The target is the ribonuclease P protein component from Sporocytophaga, or possibly one domain of it: MKATLPSEERLKSIKFIEELFKRGSSYFLHPFKIVYLADKKDNRVPPKILVSVPKKSFKRAVDRNLLKRRIKEAYRKNKSGIFSSPDIVMPSHLAIIYIGKDKLDFDTIEKKLILILNRLKST

The starting design is a helical minibinder of 90 residues: QTYLSIALRYVKDVLDYLDDPEKVERNLYPIPILVELAEDEGEEGREEEREILSRIIEALKERLRESKSEREKEVLRRLIEIFEDALAHV

Here is the predicted structure of the unmutated complex.
Amino acid sequence: MKATLPSEERLKSIKFIEELFKRGSSYFLHPFKIVYLADKKDNRVPPKILVSVPKKSFKRAVDRNLLKRRIKEAYRKNKSGIFSSPDIVMPSHLAIIYIGKDKLDFDTIEKKLILILNRLKST
Amino acid sequence: QTYLSIALRYVKDVLDYLDDPEKVERNLYPIPILVELAEDEGEEGREEEREILSRIIEALKERLRESKSEREKEVLRRLIEIFEDALAHV
């Protein structure tokens, strides 16, 4: 898995976004909530992801874009290490939702993102 | 089919299942995310997006004025807030 986030790894399909919200499994670890589908057709295909920072929590677009960039960078850097584990069931679709109220720095975002994504390893 | 059109289907489902608090929350949850995606993906131009959001807000406010149900009114206020927050940042 490459350390990039190319367009084919971005979740844009309305159909699968609806499936994600209707039947996705969720997990919560502040400042994140993740929602995912574990429909595994091919474990070599990386997940399609979306990253959301709610407007209700952050009224300024510059703040939301800053947080989105930090989350995407943290994901890009760490996805290979996380998803290469033999214990993991790789999600087909994944939403990463920032539910925190503070603009956390990159190091905190990275640490917390690694922690919540590692919970995909357990059954 | 656009992100805003799907958000409106969730609005309809919220209003159709007012008596089921779990379904209300389940159908409300995706709406702000879909509205965010509409903005981020440049689904329409900024001016057209503002017009669409304004029309949605106006329709929800009209329904709020005509409503006789306090449960419906409370949900409509939450829906209006979602779309007003979106409009303020377009």

The site spans helices, strands and loops of the target, with hydrophobic Ile14, Ile17, Phe21, Leu50 and Ile97 lying among Glu18 and many lysines. The binder faces it with helices 1, 2 and 4. Each design below mutates the reference, meaning the best binder so far. All structures and effects on binding are computed estimates, and none has been tested by experiment.

The first design combines Tyr3Trp and Leu37Ile, and the predicted effect is strongly negative. Binder Tyr3 normally rests on target Ile14 and hydrogen-bonds to the Lys12 backbone, while binder Leu37 only grazes the site. The mutant cannot be placed reliably, so the tyrosine's larger role makes its loss a suspect, nothing more.

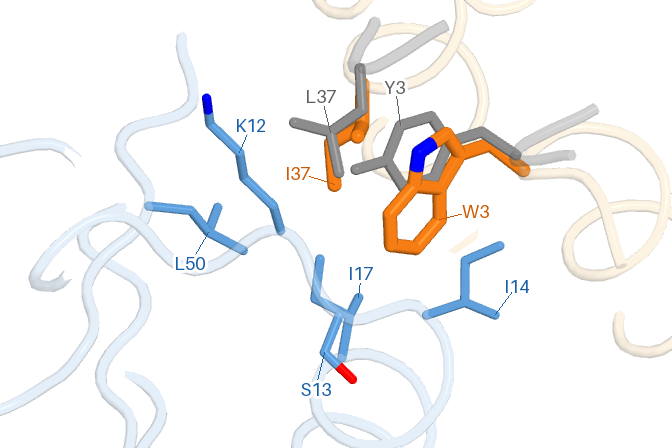
Tyr3Trp and Leu37Ile near target Lys12, Ile14 and Ile17, with old side chains gray, new ones orange and target residues blue. Throughout, dashed lines are the polar contacts of just the one model drawn; only those that persist from model to model count as bonds in the text.

With Gln1Met and Asp40Ala, the design is less likely to bind, by the model. Either residue at position 1 just brushes target Ile14. On helix 2, alanine gives up the salt bridge to target Lys68, the likelier cost, and nearby binder Glu36 loses its hydrogen bond to the backbone of target Val53.

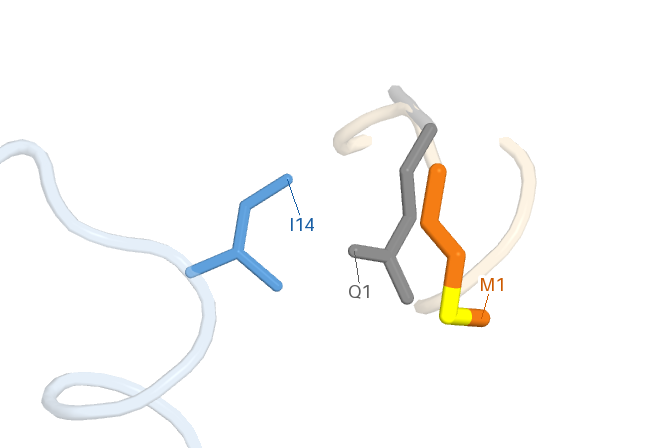
Gln1Met beside target Ile14.

Leu34Tyr and Glu36Lys, both on helix 2, have a strongly negative predicted effect. In the reference, Leu34 skims target Ile17, and Glu36 bonds to target Ser52, Val53 and Lys68. No trustworthy complex emerges for the mutant, though putting a positive charge opposite a lysine is a plausible cause.

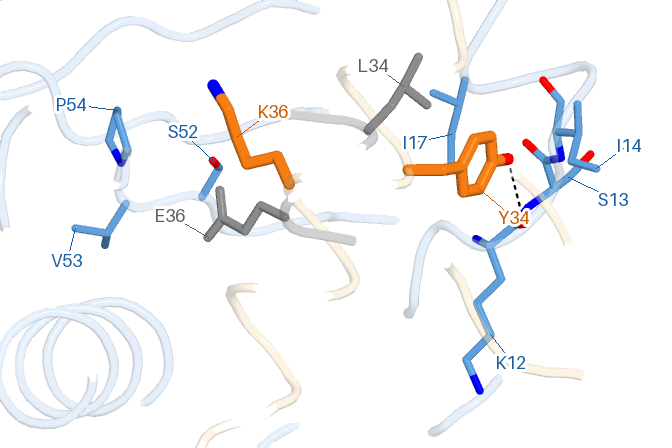
Glu36Lys and Leu34Tyr with target Ile17, Ser52 and Val53.

For Arg26Met with His89Ala, the predicted effect is positive, and this becomes the reference. Position 26 makes no lasting contact before or after. On helix 4, alanine still touches target Lys55 but drops the histidine's packing and backbone hydrogen bond with Lys59. These contacts do not explain the gain.

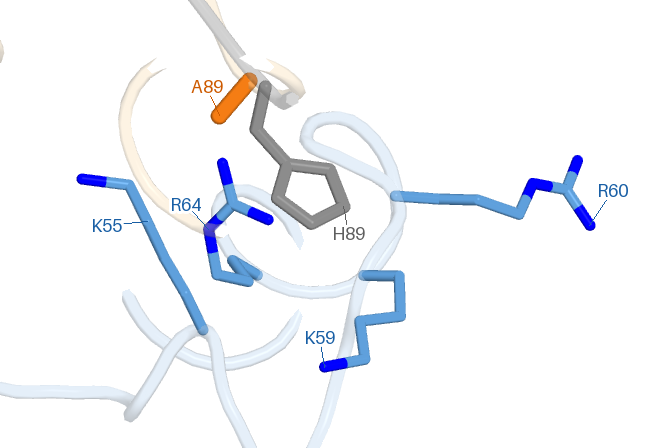
His89Ala near target Lys55 and Lys59.

Adding Pro30Ala and Asp85Asn makes binding more likely, by the model, so both are kept. Ala30 sits on target Phe21 as proline did, and may suit a helix better. Asn85 exchanges a salt bridge with target Lys59 for a hydrogen bond and leans on Lys55. Elsewhere, binder Met26 now reaches target Val35, and binder Tyr10 bonds to the backbone of target Glu18. Either mutation could be responsible.

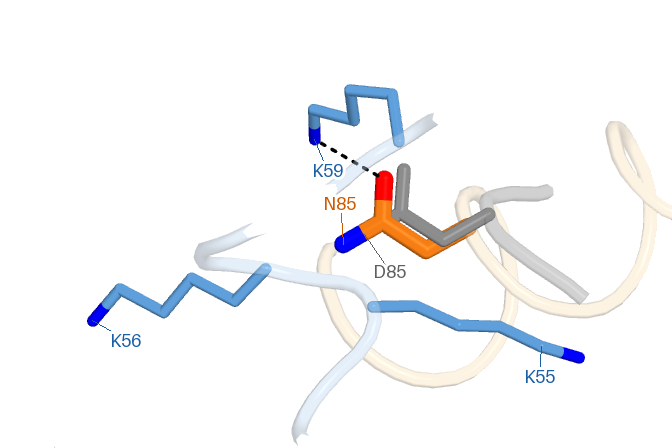
Asp85Asn among target Lys55, Lys56 and Lys59.

Next come Ile6Gln and Ile33Met, with a large negative predicted effect. Met33 keeps the isoleucine's target partners, Phe21, Leu50, Ser52 and Ile97. On helix 1, polar Gln6 holds target Ile14 but lets go of Glu18, which also loses its salt bridge to binder Arg9. Helix 1 may be seated less well, though crowding by methionine is possible too.

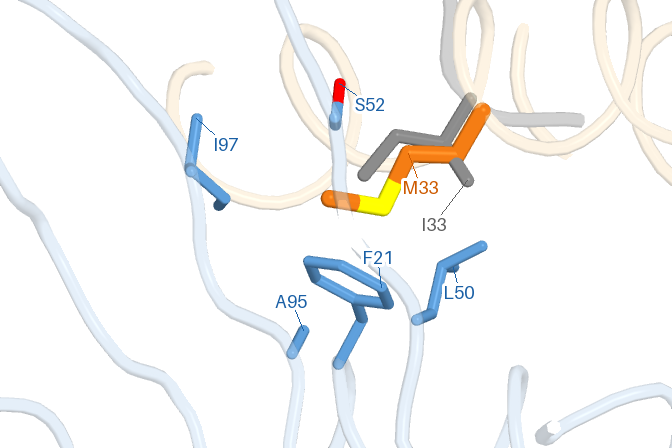
Ile33Met facing target Phe21, Leu50, Ser52 and Ile97.

The design with Met26Ala and Asn85Phe is much less likely to bind, by the model. Methionine covered target Phe21 and Val35, whereas alanine hardly reaches Phe21. Phe85 lies against target Lys56 and Lys59 but cannot make the asparagine's hydrogen bond. Both losses may matter.

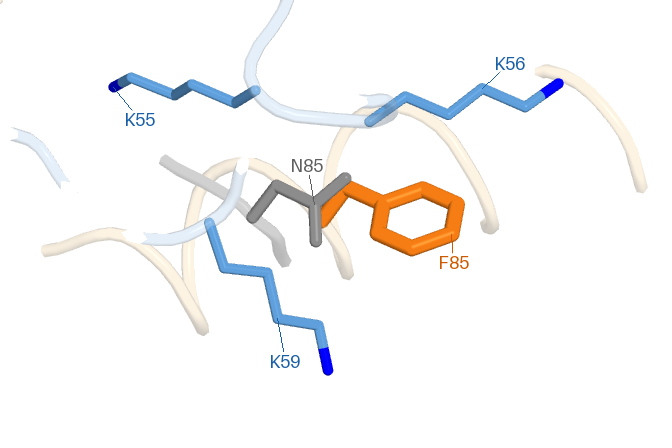
Asn85Phe with target Lys55, Lys56 and Lys59.

Pairing Thr2Val with Glu81Trp gives a strongly negative predicted effect. Both add local packing, Val2 on target Ile14 and Trp81 on target Lys55 as well as Lys56. Yet binder Ile33 leaves target Ile97, and binder Glu41 leaves target Lys12. Perhaps accommodating the new side chains shifts the whole binder.

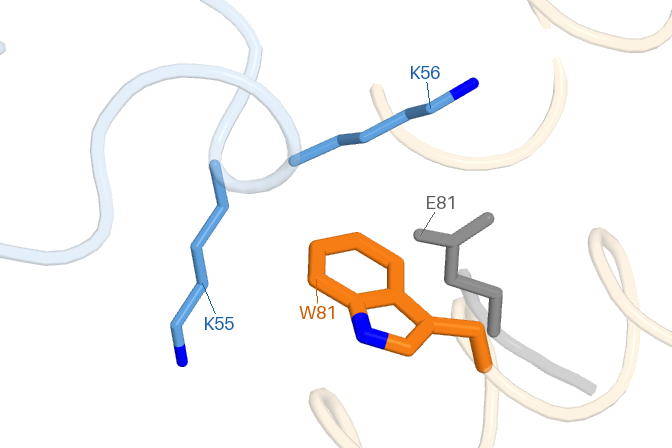
Glu81Trp beside target Lys55 and Lys56.

Met26Arg and Tyr29Trp make the design less likely to bind, by the model. Arg26 stays on target Phe21 but trades Val35 for Lys22. Tyr29 lay across target Lys33, Ile97 and Ile99, while the larger tryptophan meets Phe21, Val35 and Ile97. This rearranged cover may fit the hydrophobic surface less well, and it brings a positive charge near a lysine.

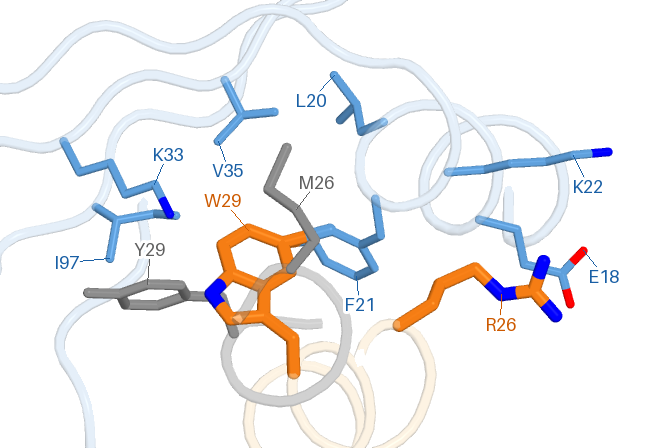
Tyr29Trp and Met26Arg over target Phe21, Lys22, Lys33, Val35 and Ile97.

For Tyr29Lys with Asn85Asp, the predicted effect is strongly negative, and the model finds no dependable placement. Aspartate replaces the hydrogen-bonding partner of target Lys59, but earlier references docked with Asp85. Suspicion therefore falls on Lys29, which puts a positive charge where a ring covered target Lys33, Ile97 and Ile99.

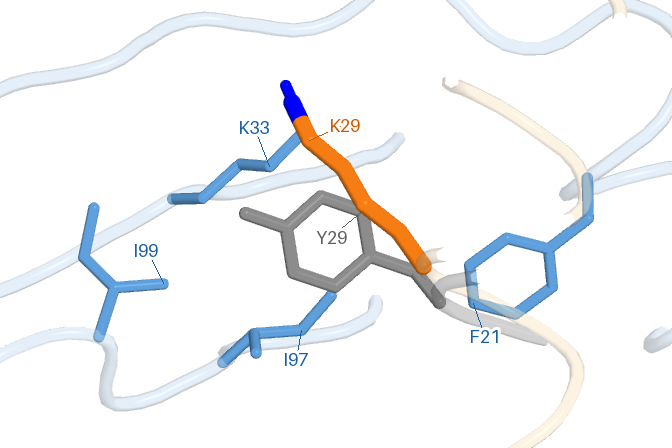
Tyr29Lys, laid onto the reference pose, with target Phe21, Lys33, Ile97 and Ile99.

Glu41Asp and Ala89Trp leave the design far less likely to bind, by the model. Glu41 packed against target Lys12 and formed a salt bridge with it. Aspartate has the same charge but holds no contact, presumably because it is shorter. Trp89 reaches target Lys59 where alanine grazed Lys55, and its bulk may also contribute.

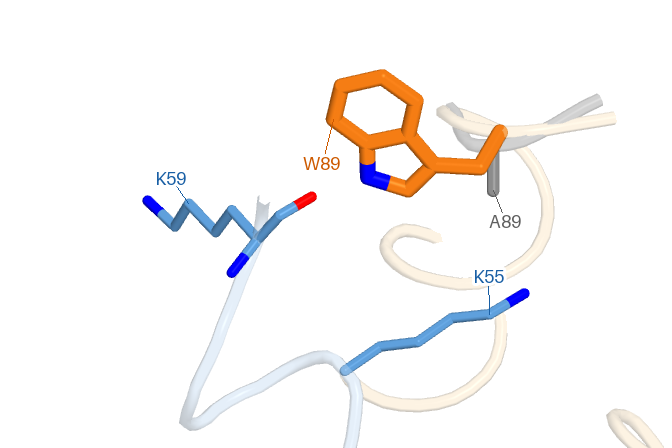
Ala89Trp near target Lys55 and Lys59.

On helix 4, Asn85Val and Ala86Leu have a negative predicted effect. Position 86 scarcely meets target Lys55 either way. Val85 still rests on that lysine but cannot hydrogen-bond to target Lys59, which suggests, as phenylalanine did, that this position prefers a polar group.

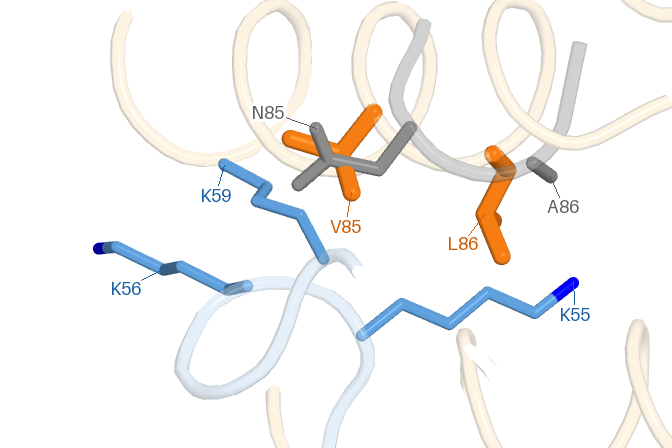
Asn85Val and Ala86Leu beside target Lys55, Lys56 and Lys59.

By the model, Leu34Val with Ala89Gly is less likely to bind. Leucine packs against target Ile17 in the reference, and the shorter valine only skims it. Gly89 keeps a faint contact with target Lys55, although glycine may loosen the end of the helix.

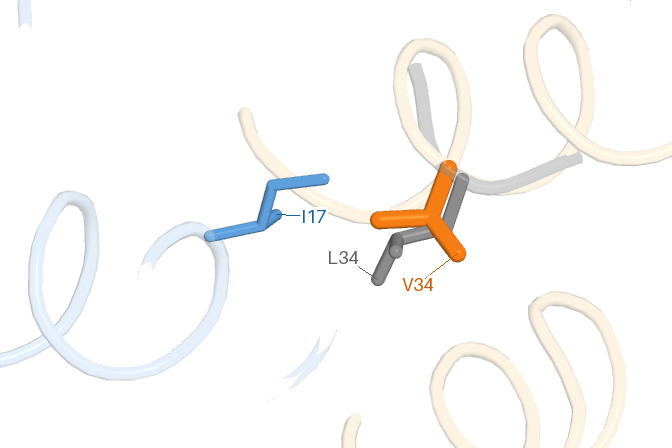
Leu34Val next to target Ile17.

Tyr10Phe and Ile33Val have a positive predicted effect and enter the reference together. Without the hydroxyl, Phe10 loses the backbone hydrogen bond to target Glu18, but its ring now meets Phe21 as well as Glu18 and Lys22. Val33 keeps target Phe21 and Leu50 while releasing Ser52 and Ile97. Binder Glu36 and Asp40 regain bonds to target Ser52 and Lys68, respectively, so helix 2 may settle more comfortably.

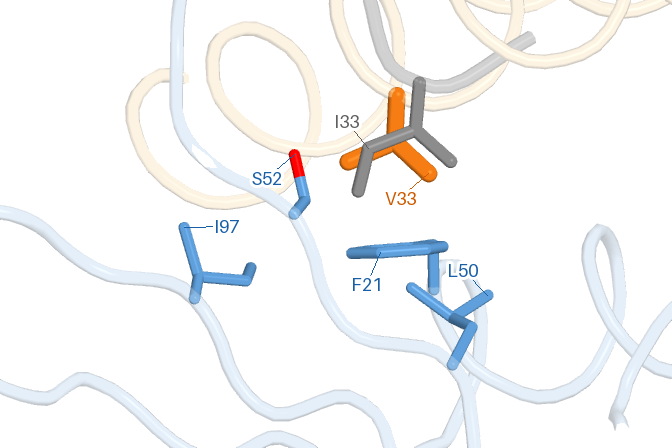
Ile33Val with target Phe21, Leu50, Ser52 and Ile97.

With Gln1Glu and Leu28Met, the predicted effect is about neutral, and the reference stands. Gln1 brushed target Ile14, and Glu1 comes near the like charge of target Glu18, a mismatch that a flexible chain end may tolerate. Position 28 has no stable contact in either form.

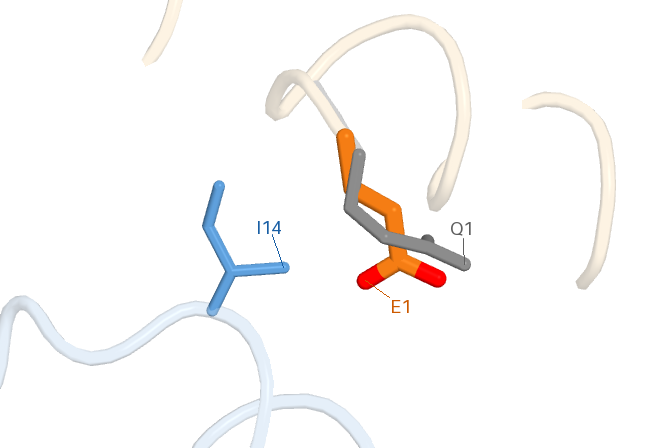
Gln1Glu beside target Ile14.

Tyr3Arg and Arg9Leu make binding much less likely, by the model. Arg3 stays on target Ile14 but lacks the tyrosine's bond to the Lys12 backbone, and Leu9 cannot form the salt bridge with target Glu18. Binder Glu36 also loses its bonds to target Ser52 and Lys68, suggesting that helix 1's polar contacts help position helix 2.

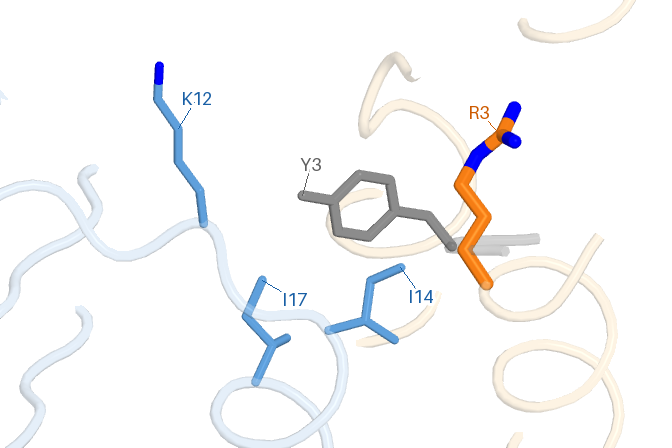
Tyr3Arg near target Lys12, Ile14 and Ile17.

The design with Leu37Lys and Asp40Glu is about as likely to bind as the reference, by the model, and is not kept. Lys37 packs against target Ile17, which leucine only grazed, and Glu40 preserves the salt bridge to target Lys68. Either acid seems able to serve here.

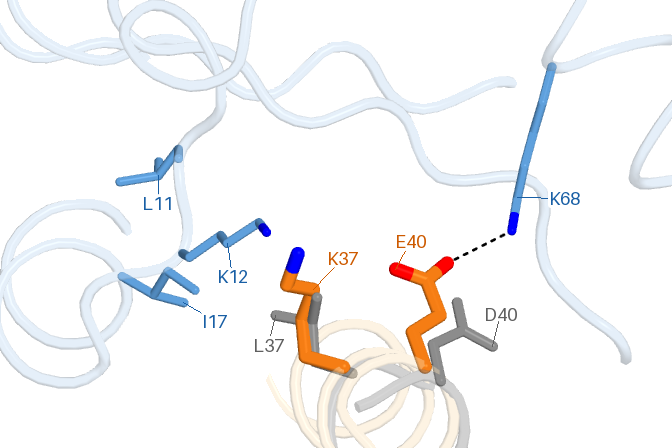
Leu37Lys and Asp40Glu with target Lys12, Ile17 and Lys68.

For Ile6Phe with Phe10Leu, the predicted effect is negative. Phe6 touches target Ile14 and Glu18 just as isoleucine did. Leu10, however, loses the ring's hold on target Glu18, Phe21 and Lys22, and binder Val33 also slips off Phe21. The missing ring at position 10 is the likelier cause.

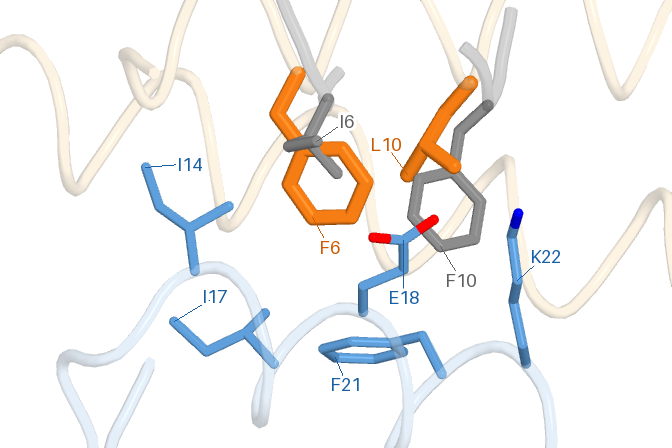
Ile6Phe and Phe10Leu along target Ile14, Glu18, Phe21 and Lys22.

The best design overall carries Tyr10Phe, Arg26Met, Pro30Ala, Ile33Val, Asp85Asn and His89Ala, and by the model it is far more likely to bind than the starting design: QTYLSIALRFVKDVLDYLDDPEKVEMNLYAIPVLVELAEDEGEEGREEEREILSRIIEALKERLRESKSEREKEVLRRLIEIFENALAAV

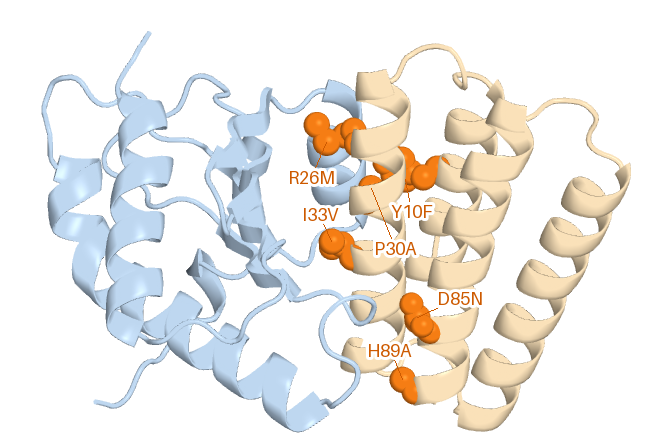
The final complex, with the target pale blue, the binder pale orange and side chains that differ from the start as orange spheres.

The predictions favor a hydrophobic center with polar anchors around it, though paired mutations leave each position's role an inference. Binder Phe10, Met26 and the compact Ala30 and Val33 gather around target Phe21. Binder Tyr29 covers target Ile97 and Ile99, while binder Ile6 and Leu34 supply nonpolar packing on target Ile14 and Ile17, respectively.

Around that center, the models favor tyrosine at 3 for the backbone of target Lys12, arginine at 9 for target Glu18, and acids at 36 and 40 for target Lys68. Position 41 appears to need glutamate's reach to target Lys12. On helix 4, they favor a hydrogen-bonding asparagine at 85 and alanine at 89. They argue against lysine at 29 or 36, large aromatics at 81, 85 or 89, and shorter side chains at 26, 34 or 41.